# Shaping a minibinder for a CIA30 family protein

The target is a CIA30 family protein from Bacteroidota, possibly a single domain of it.

Target sequence: MNACGQITICDFSKSNSLLDWTIINDGVMGGLSESDIKLNEDNNAVFFGVVSLKNNGGFASVRHQFKPLDVHASALLILSLKGDGKRYQIRVKANSGDRHSYINYFETTGEWQTVEISLSDMYPTFRGRRLNMPNFSGERIEELSILIANKSAEVFRLELESIKLK

The binder is a 76-residue miniprotein, starting from: LEEFEEELTEGDYTSQEVMQKLASLVRVLREEFGMSLERALRIVKKMGKRVKKRRKANKKKKGEDDDDDDEYWYFQ

In silico complex, binder last:
């Protein structure tokens, strides 16, 4: 953990853009989900769309890449967000080229909330399957994704103010 | 859109089949009619709320179980 407390991965209340944010939906495997991410009038990022189960699909996601950050496995990922009562998945990668991601889930309430996720609680997955290897124990991350995949056709909206490491 | 809404309301569909057809309508509105995702979702959310309300009213007239109540938060 840094001696100064927190590292900001993104904070949309300060002059931000979405250039490093990329929508990745199940269309890469033939699916029909649709989503986008846009800044709203409060300068928060809103990830929104519809999940379709057709064509063996069932997810929508958005990827954020950033300059690599040094971390300890005990670091906390802190998200300030307003969801819609649905469950979302947070993913991180030490290297953007890695095949596996480290993931965990969080529930949303419909109100503004702070979500805390310990990096050491994030477990490795590939193609939707948990791998038989340790939870995150790396020294860096450079990619984060938020994904919705609840095995249901649904409309979703997640408003994001900031993501920080503590 | 009126004929589609009536089919969803009166058709013999599960809640998930209705939701899937509404999701498919979003793509149609975007690809065939050139709508933004935001506008397409607004149309589909309003339609979904009407369909859910009407289907619930139809079940009440028949005295049927109300297993579809968890649909409301999908369209928030």
């Amino acid at each position: 953990m840094n001696a100064c407390g927190q590292i900001t991965i993104c904070d949309f209340s300060k002059s931000n853009s979405l250039l490093d944010w990329t929508i990745i939906n199940d269309g890469v495997m033939g699916g029909l989900s649709e989503s986008d991410i846009k800044l709203n009038e409060d300068n928060n990022a809103v990830f929104f769309g519809v999940v379709s189960l057709k064509n063996n699909g069932g997810f929508a996601s958005v990827r954020h890449q950033f300059k690599p950050l040094d971390v300890h496995a005990s670091a906390l990922l802190i998200l300030s967000l307003k969801g819609d009562g649905k469950r979302y998945q947070i993913r991180v990668k030490a290297n953007s080229g890695d095949r596996h991601s480290y993931i965990n889930y969080f529930e949303t309430t419909g109100e503004w909330q702070t979500v805390e996720i310990s990096l050491s609680d994030m477990y490795p997955t590939f193609r939707g399957r948990r791998l038989n290897m340790p939870n995150f124990s790396g020294e860096r991350i450079e990619e984060l994704s938020i994904l919705i995949a609840n095995k249901s056709a649904e409309v979703f909206r997640l408003e994001l103010e900031s993501i920080k490491l503590k | 859109l009126e004929e589609f809404e009536e089919e969803l309301t009166e058709g013999d569909y599960t809640s998930q089949e209705v939701m899937q057809k509404l999701a498919s309508l979003v793509r149609v509105l975007r690809e065939e009619f050139g709508m933004s995702l935001e506008r397409a979702l607004r149309i589909v959310k309003k339609m979904g709320k009407r369909v859910k309300k009407r289907r619930k009213a139809n079940k009440k007239k028949k005295g049927e179980d109300d297993d579809d109540d968890d649909e409301y938060w999908y369209f928030q």

The target's site combines strand residues, including Glu34, Lys38, Phe48, Val50 and Val155, with loops bearing Ser52, Lys54, Ser152 and Ala153. The binder meets it mainly through helices 2 and 3. Every structure and binding effect here is a model prediction, not an experimental finding. Each mutant is compared with the parent, the best design so far, and all changes are in the binder.

## Mutant 1

Problem: Would Gln20Leu/Arg30Tyr/Lys45Leu/Phe75Ile give us a better binder?

Solution: No, the prediction is a worse one, with no reliable placement on the target. In the parent, Gln20 hydrogen-bonds to target Ser52 and the Leu53 backbone, while Arg30 forms a salt bridge with target Glu34. Leucine cannot supply those hydrogen bonds, nor tyrosine that charge, so either loss may matter.

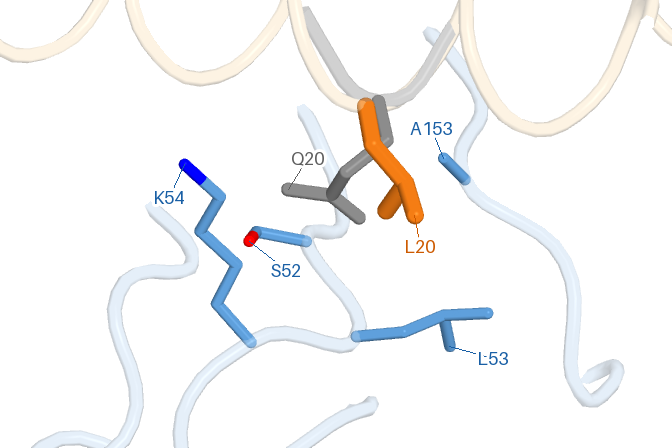
Gln20Leu overlaid on the parent's pose near target Ser52, Leu53, Lys54 and Ala153, with the old side chain gray, the new orange and target residues blue. Here and below, any dashes link polar atoms that lie close in one sampled model; only those that persist from model to model count as bonds in the text.

## Mutant 2

Problem: What would you anticipate from Gln16Glu/Gln20Gly/Ser24Leu/Arg27Gly?

Solution: A predicted decline, and no dependable pose. The changes strip polar groups from helix 2: the parent's Gln16 hydrogen-bonds to the target's Ala153 backbone, Ser24 to its Lys54, and Arg27 pairs with its Glu34. The glycines may also loosen the helix.

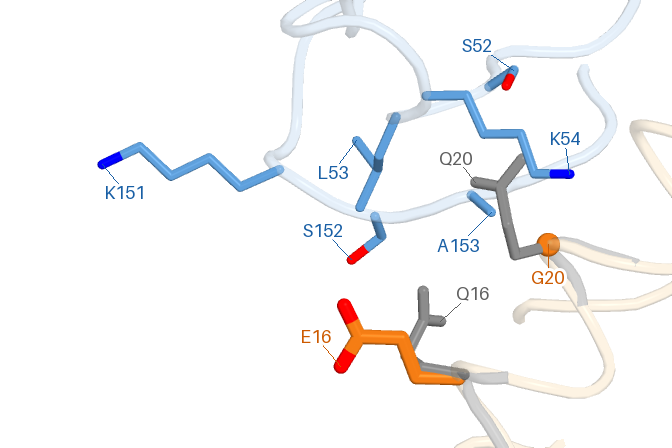
Gln20Gly/Gln16Glu overlaid on the parent's pose near target Ser52, Lys54, Ser152 and Ala153.

## Mutant 3

Problem: Is Met19Leu/Gln20Leu/Glu38Lys/Leu41Trp bad news for binding?

Solution: Yes, predicted binding suffers, and the arrangement is uncertain. Besides the loss of Gln20, binder Glu38 gives way to a charge that could repel its partner, target Lys38. Tryptophan may also crowd the spot where Leu41 rests on target Phe48, Gly49 and Val155.

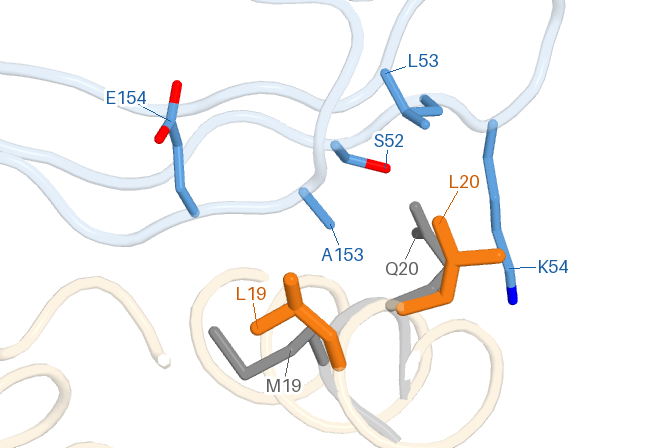
Gln20Leu/Met19Leu overlaid on the parent's pose near target Ser52, Ala153 and Glu154.

## Mutant 4

Problem: Does Arg30Phe/Leu37Arg/Tyr74Arg/Phe75Ile strengthen or weaken the complex?

Solution: It weakens it in the model, which finds no convincing pose. The parent's Leu37, on helix 3, lies across target Glu34, Ser35, Asp36 and Phe48. Arginine may fit there poorly despite the nearby acids, and Phe30 cannot replace the salt bridge to target Glu34.

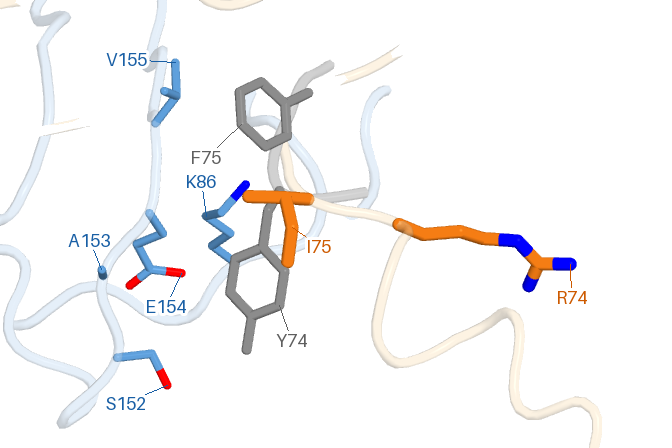
Tyr74Arg/Phe75Ile overlaid on the parent's pose near target Lys86, Glu154 and Val155.

## Mutant 5

Problem: True or false: Ser24Asp/Lys52Phe/Trp73Lys/Gln76Asn strengthens binding.

Solution: True, predicted binding improves, and this becomes the parent. On helix 2, Asp24 replaces serine's hydrogen bond to target Lys54 with a salt bridge and packing. Binder Phe52 makes no lasting contact, while Lys73 and Asn76 only graze the target. Elsewhere, Glu31 no longer sits close to the like-charged target Glu34, and Tyr74 loses its packing. The new charge pair is a plausible cause, though it is not isolated.

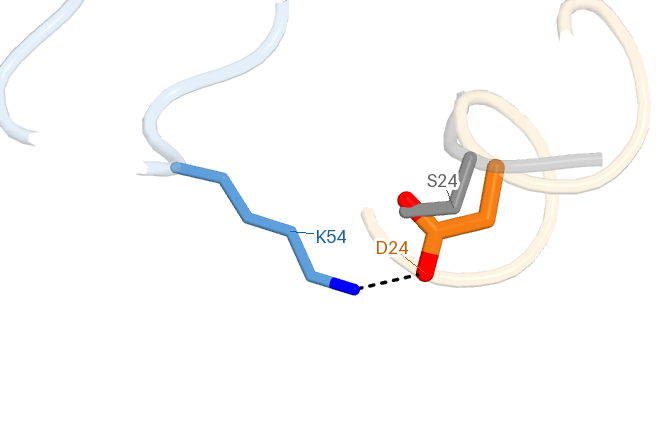
Ser24Asp beside target Lys54.

## Mutant 6

Problem: Would Met19Tyr/Gln20Thr/Val26Lys/Arg30Lys give us a better binder?

Solution: No, a far worse one is predicted, without a trustworthy pose. Threonine is polar but probably too short to reproduce Gln20's hydrogen bonds. Lys26 brings a charge where valine touches the nonpolar target Val50, and Tyr19 adds bulk where methionine lies against target Ala153 and Glu154.

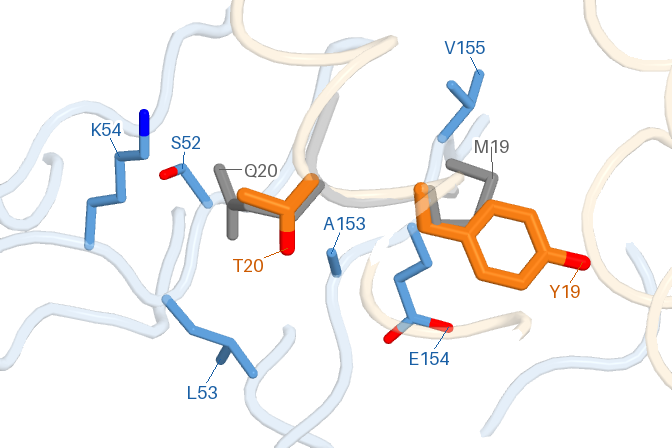
Gln20Thr/Met19Tyr overlaid on the parent's pose near target Ser52, Ala153 and Glu154.

## Mutant 7

Problem: What would you anticipate from Glu31Lys/Asp66Ala?

Solution: A large predicted improvement, and both changes carry forward. Neither old residue holds the target steadily. Lys31, on helix 2, now brushes target Glu34, while Ala66, in a loop, makes no steady contact. Arg27 even loses its packing on target Glu34 and a hydrogen bond to the Leu32 backbone. Contacts hardly explain the gain; less negative charge facing the target's acids may help.

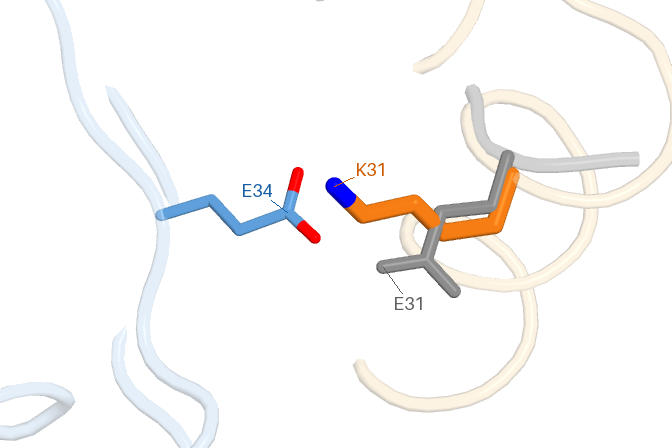
Glu31Lys beside target Glu34.

## Mutant 8

Problem: Is Gln20Leu/Leu41Asp/Tyr74Arg/Asn76Glu bad news for binding?

Solution: Yes, predicted binding suffers badly, and no clear pose emerges. Asp41 would push a charge against the greasy patch of target Phe48 and Val155. Gln20's hydrogen bonds are again forfeited, and so, perhaps, is the one from the parent's Asn76 to the target's Asp84 backbone.

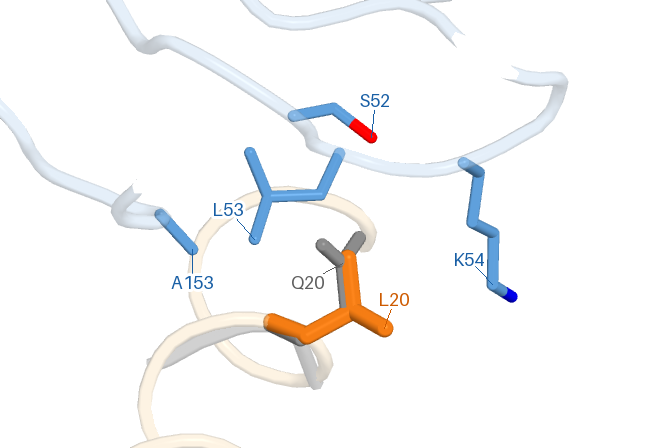
Gln20Leu overlaid on the parent's pose near target Ser52, Leu53, Lys54 and Ala153.

## Mutant 9

Problem: Does Met19Ile/Val26Thr/Leu41Thr strengthen or weaken the complex?

Solution: It weakens the modelled complex greatly. Ile19 and Thr26 keep their predecessors' partners, but Thr41 reaches only target Gly49, abandoning Phe48 and Val155. A small polar side chain apparently covers this patch poorly. Asp24 and Arg27 also lose packing, so the cost may be spread out.

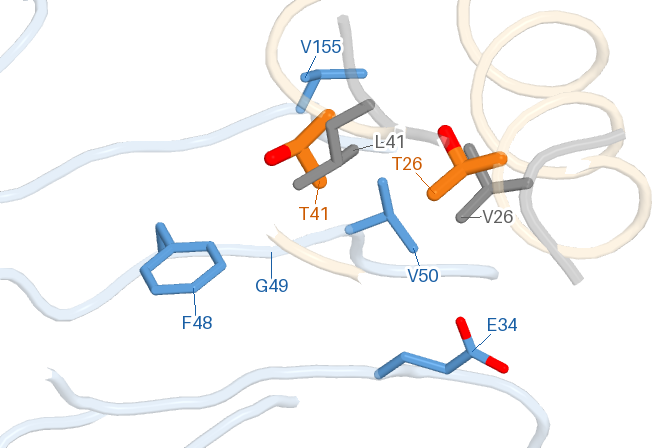
Leu41Thr/Val26Thr near target Phe48, Gly49, Val50 and Val155.

## Mutant 10

Problem: True or false: Gln16Asp/Glu38Asp/Leu41Phe strengthens binding.

Solution: False; predicted binding gets weaker. Phe41 keeps leucine's partners and adds target Phe156 and Arg157, and Asp38 retains the salt bridge to target Lys38. However, the shorter Asp16 lets go of target Ser152 and Ala153, and the unchanged Gln20 loses its hydrogen bonds. Extra packing on helix 3 seemingly cannot repay these losses on helix 2.

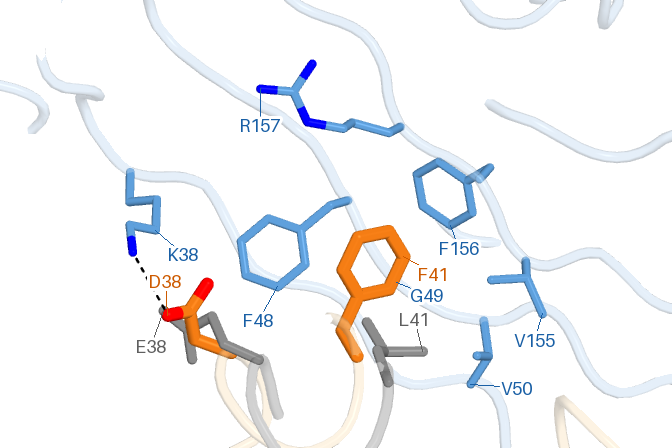
Leu41Phe/Glu38Asp near target Lys38, Phe48, Val155, Phe156 and Arg157.

## Mutant 11

Problem: Would Lys31Glu/Glu38His/Leu41His/Asn76Glu give us a better binder?

Solution: No, the model expects a far worse one. His41 hydrogen-bonds to the target's Phe156 backbone but leaves Val155, and His38 drops the salt bridge to target Lys38. Glu76 loses hold of target Asp84, and Glu31 restores an acid removed earlier. Gln16 and Gln20 also lose hydrogen bonds, suggesting, as with Phe41, that a ring here may shift the whole binder.

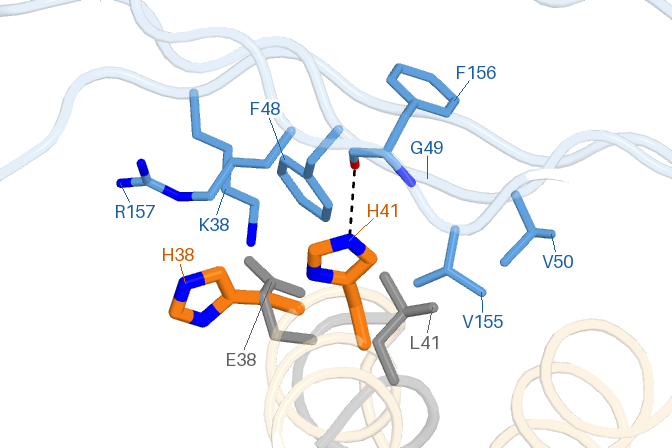
Leu41His/Glu38His near target Lys38, Phe48, Val155 and Phe156.

## Mutant 12

Problem: What would you anticipate from Glu10Lys/Ser15Ala/Val28Ala?

Solution: A predicted improvement, making this the parent. Position 10 lies in helix 1 and the others in helix 2; none has steady target contact before or after. Arg27 regains its hydrogen bond to the target's Leu32 backbone and its packing on Glu34, while Arg30 loses packing there. The effect looks indirect, perhaps because alanine favors helices.

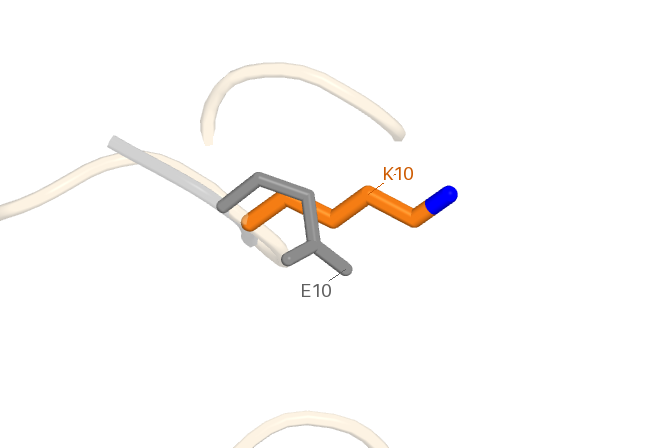
Glu10Lys, with no target residue close enough to be drawn.

## Mutant 13

Problem: Is Gln20Arg/Asp24Phe/Glu38Ser bad news for binding?

Solution: Yes, predicted binding falls sharply, and the pose is unresolved. Phe24 removes the acid paired with target Lys54, while Arg20 would put a positive charge beside that same lysine. Serine also shortens a side chain that, in this parent, leans on target Phe48.

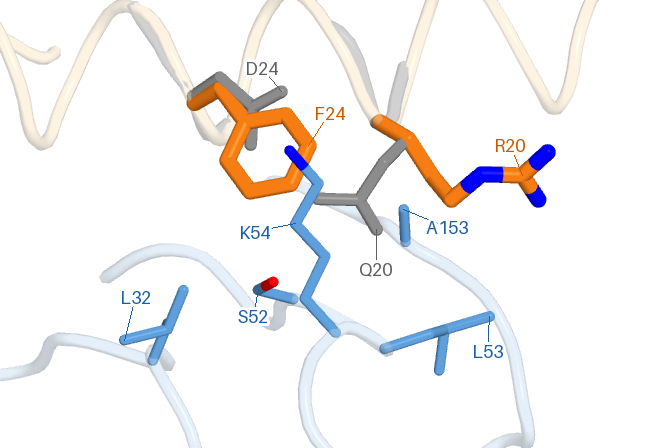
Asp24Phe/Gln20Arg overlaid on the parent's pose near target Ser52, Leu53 and Lys54.

## Mutant 14

Problem: Does Met19Ala/Asp24Ala/Glu38Ser strengthen or weaken the complex?

Solution: It weakens it markedly in the prediction. Ala19 keeps target Ala153 but not Glu154, Ala24 releases target Lys54, and Ser38 only skims target Phe48 and Lys38. Lys73 and Tyr74 in the binder's tail gain backbone hydrogen bonds, which apparently cannot offset the trimmed side chains.

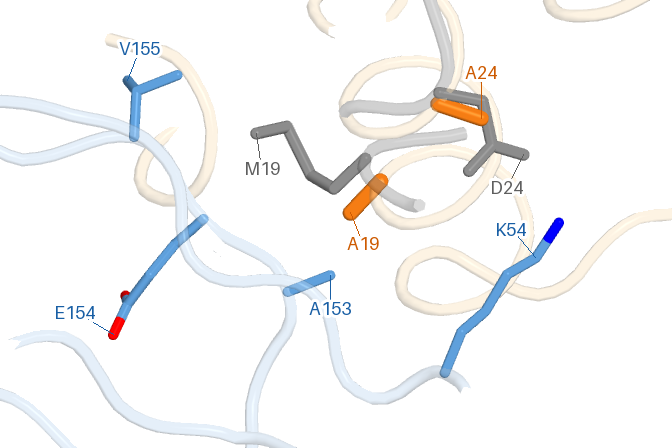
Met19Ala/Asp24Ala near target Lys54, Ala153 and Glu154.

## Mutant 15

Problem: True or false: Asp24Glu/Val26Ala/Arg30Met/Glu38Leu strengthens binding.

Solution: False; predicted binding gets much weaker. Glu24 keeps the salt bridge to target Lys54, though not the packing, and Leu38 still rests on target Phe48. But Ala26 scarcely reaches target Val50, and Met30 touches target Glu34 without pairing with its charge. Arg27 loosens too. These losses probably add up.

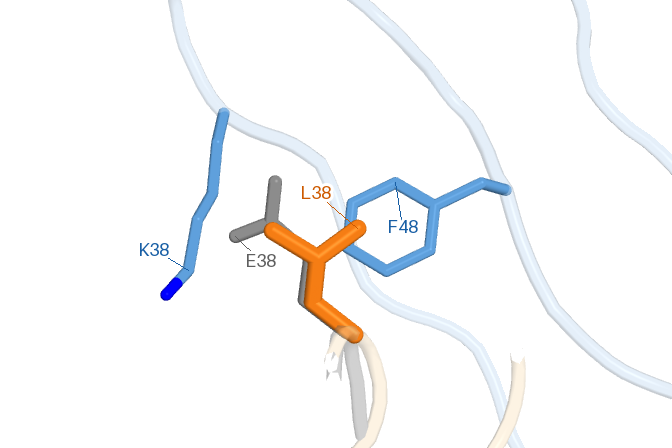
Glu38Leu near target Lys38 and Phe48.

## Mutant 16

Problem: Would Gln20Trp/Leu41Asn give us a better binder?

Solution: No, a much poorer one is predicted, with no settled pose. The chemistry looks mismatched on both helices: a bulky ring replaces the amide bonded to target Ser52 and Leu53, and a polar amide replaces the leucine covering target Phe48 and Val155.

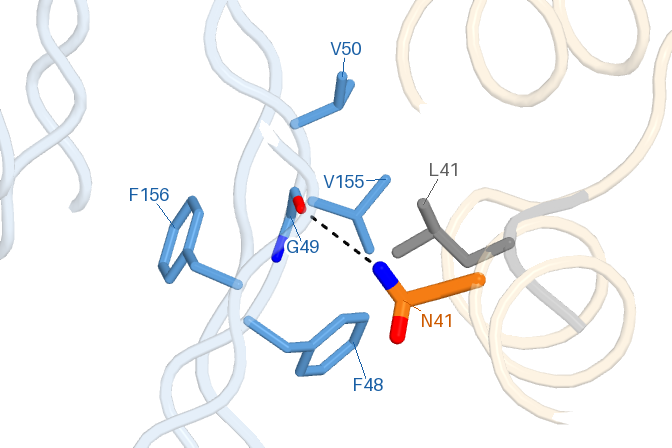
Leu41Asn near target Phe48, Gly49 and Val155.

## Mutant 17

Problem: What would you anticipate from Arg30Gln/Glu38Gln?

Solution: A predicted decline. Neutral Gln30 merely brushes target Glu34, where arginine forms a salt bridge, and Gln38 trades packing on target Phe48 for glancing contact. Arg27 also loses its hydrogen bond to the target's Leu32 backbone. The charges may matter, but their contributions cannot be separated.

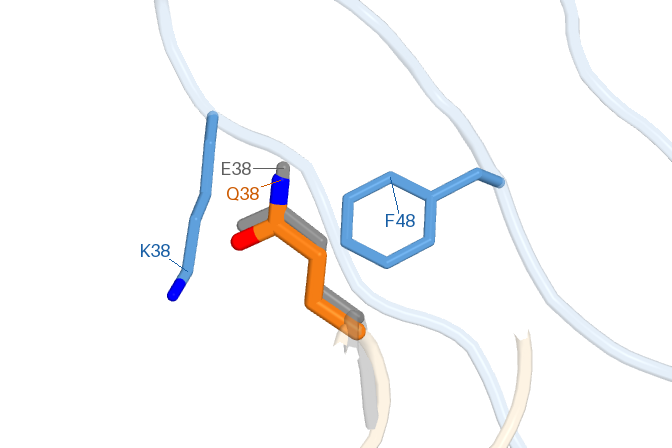
Glu38Gln near target Lys38 and Phe48.

## Mutant 18

Problem: Is Tyr13Phe/Met19Gln/Gln20Asp bad news for binding?

Solution: Yes, predicted binding drops steeply. Asp20 still touches target Ala153 but loses the hydrogen bonds to Ser52 and Leu53, probably because it is shorter and lacks glutamine's donor group. Gln19 only grazes the target residues that methionine covers. Loop position 13 has no steady contact either way.

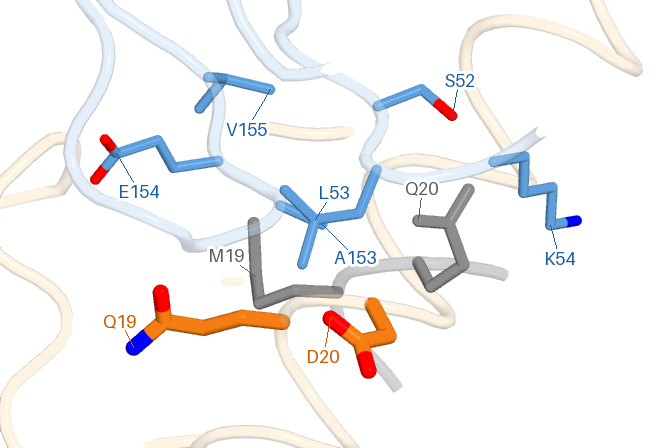
Gln20Asp/Met19Gln near target Ser52, Leu53, Ala153 and Glu154.

## What this target wants

The best design is mutant 12, which also carries the changes of mutants 5 and 7. It is predicted to bind far better than the start, with a confidently modelled interface.

Final sequence: LEEFEEELTKGDYTAQEVMQKLADLVRALRKEFGMSLERALRIVKKMGKRVFKRRKANKKKKGEDADDDDEYKYFN

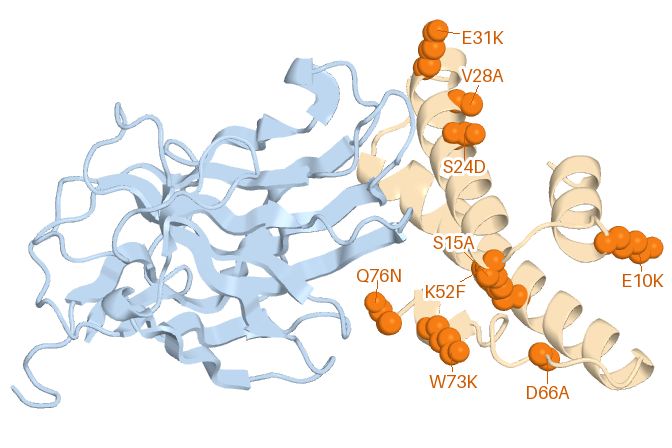
The final complex, with the target pale blue, the binder pale orange and side chains that differ from the start as orange spheres.

Every mutant combines changes, so the preferences at single positions are inferences. On helix 2, the predictions favor glutamines at 16 and 20 for hydrogen bonding to the target's Ala153 and Ser52–Leu53 loops, with Met19 and Val26 supplying nonpolar packing. They favor complementary charges too: Asp24 against target Lys54, and Arg27 and Arg30 against target Glu34, with Lys31 nearby.

On helix 3, they favor medium-sized hydrophobic side chains, Leu37 and Leu41, around target Phe48, with Glu38 lying alongside. The binder's tail adds contacts through Tyr74 and Phe75, but these vary between designs and seem secondary.

The predictions argue against replacing Gln20, putting polar or bulky residues at 41, shrinking 19 or 26, and removing the charges at 24 and 30. They favor preserving this core while adjusting charge and helix propensity around it.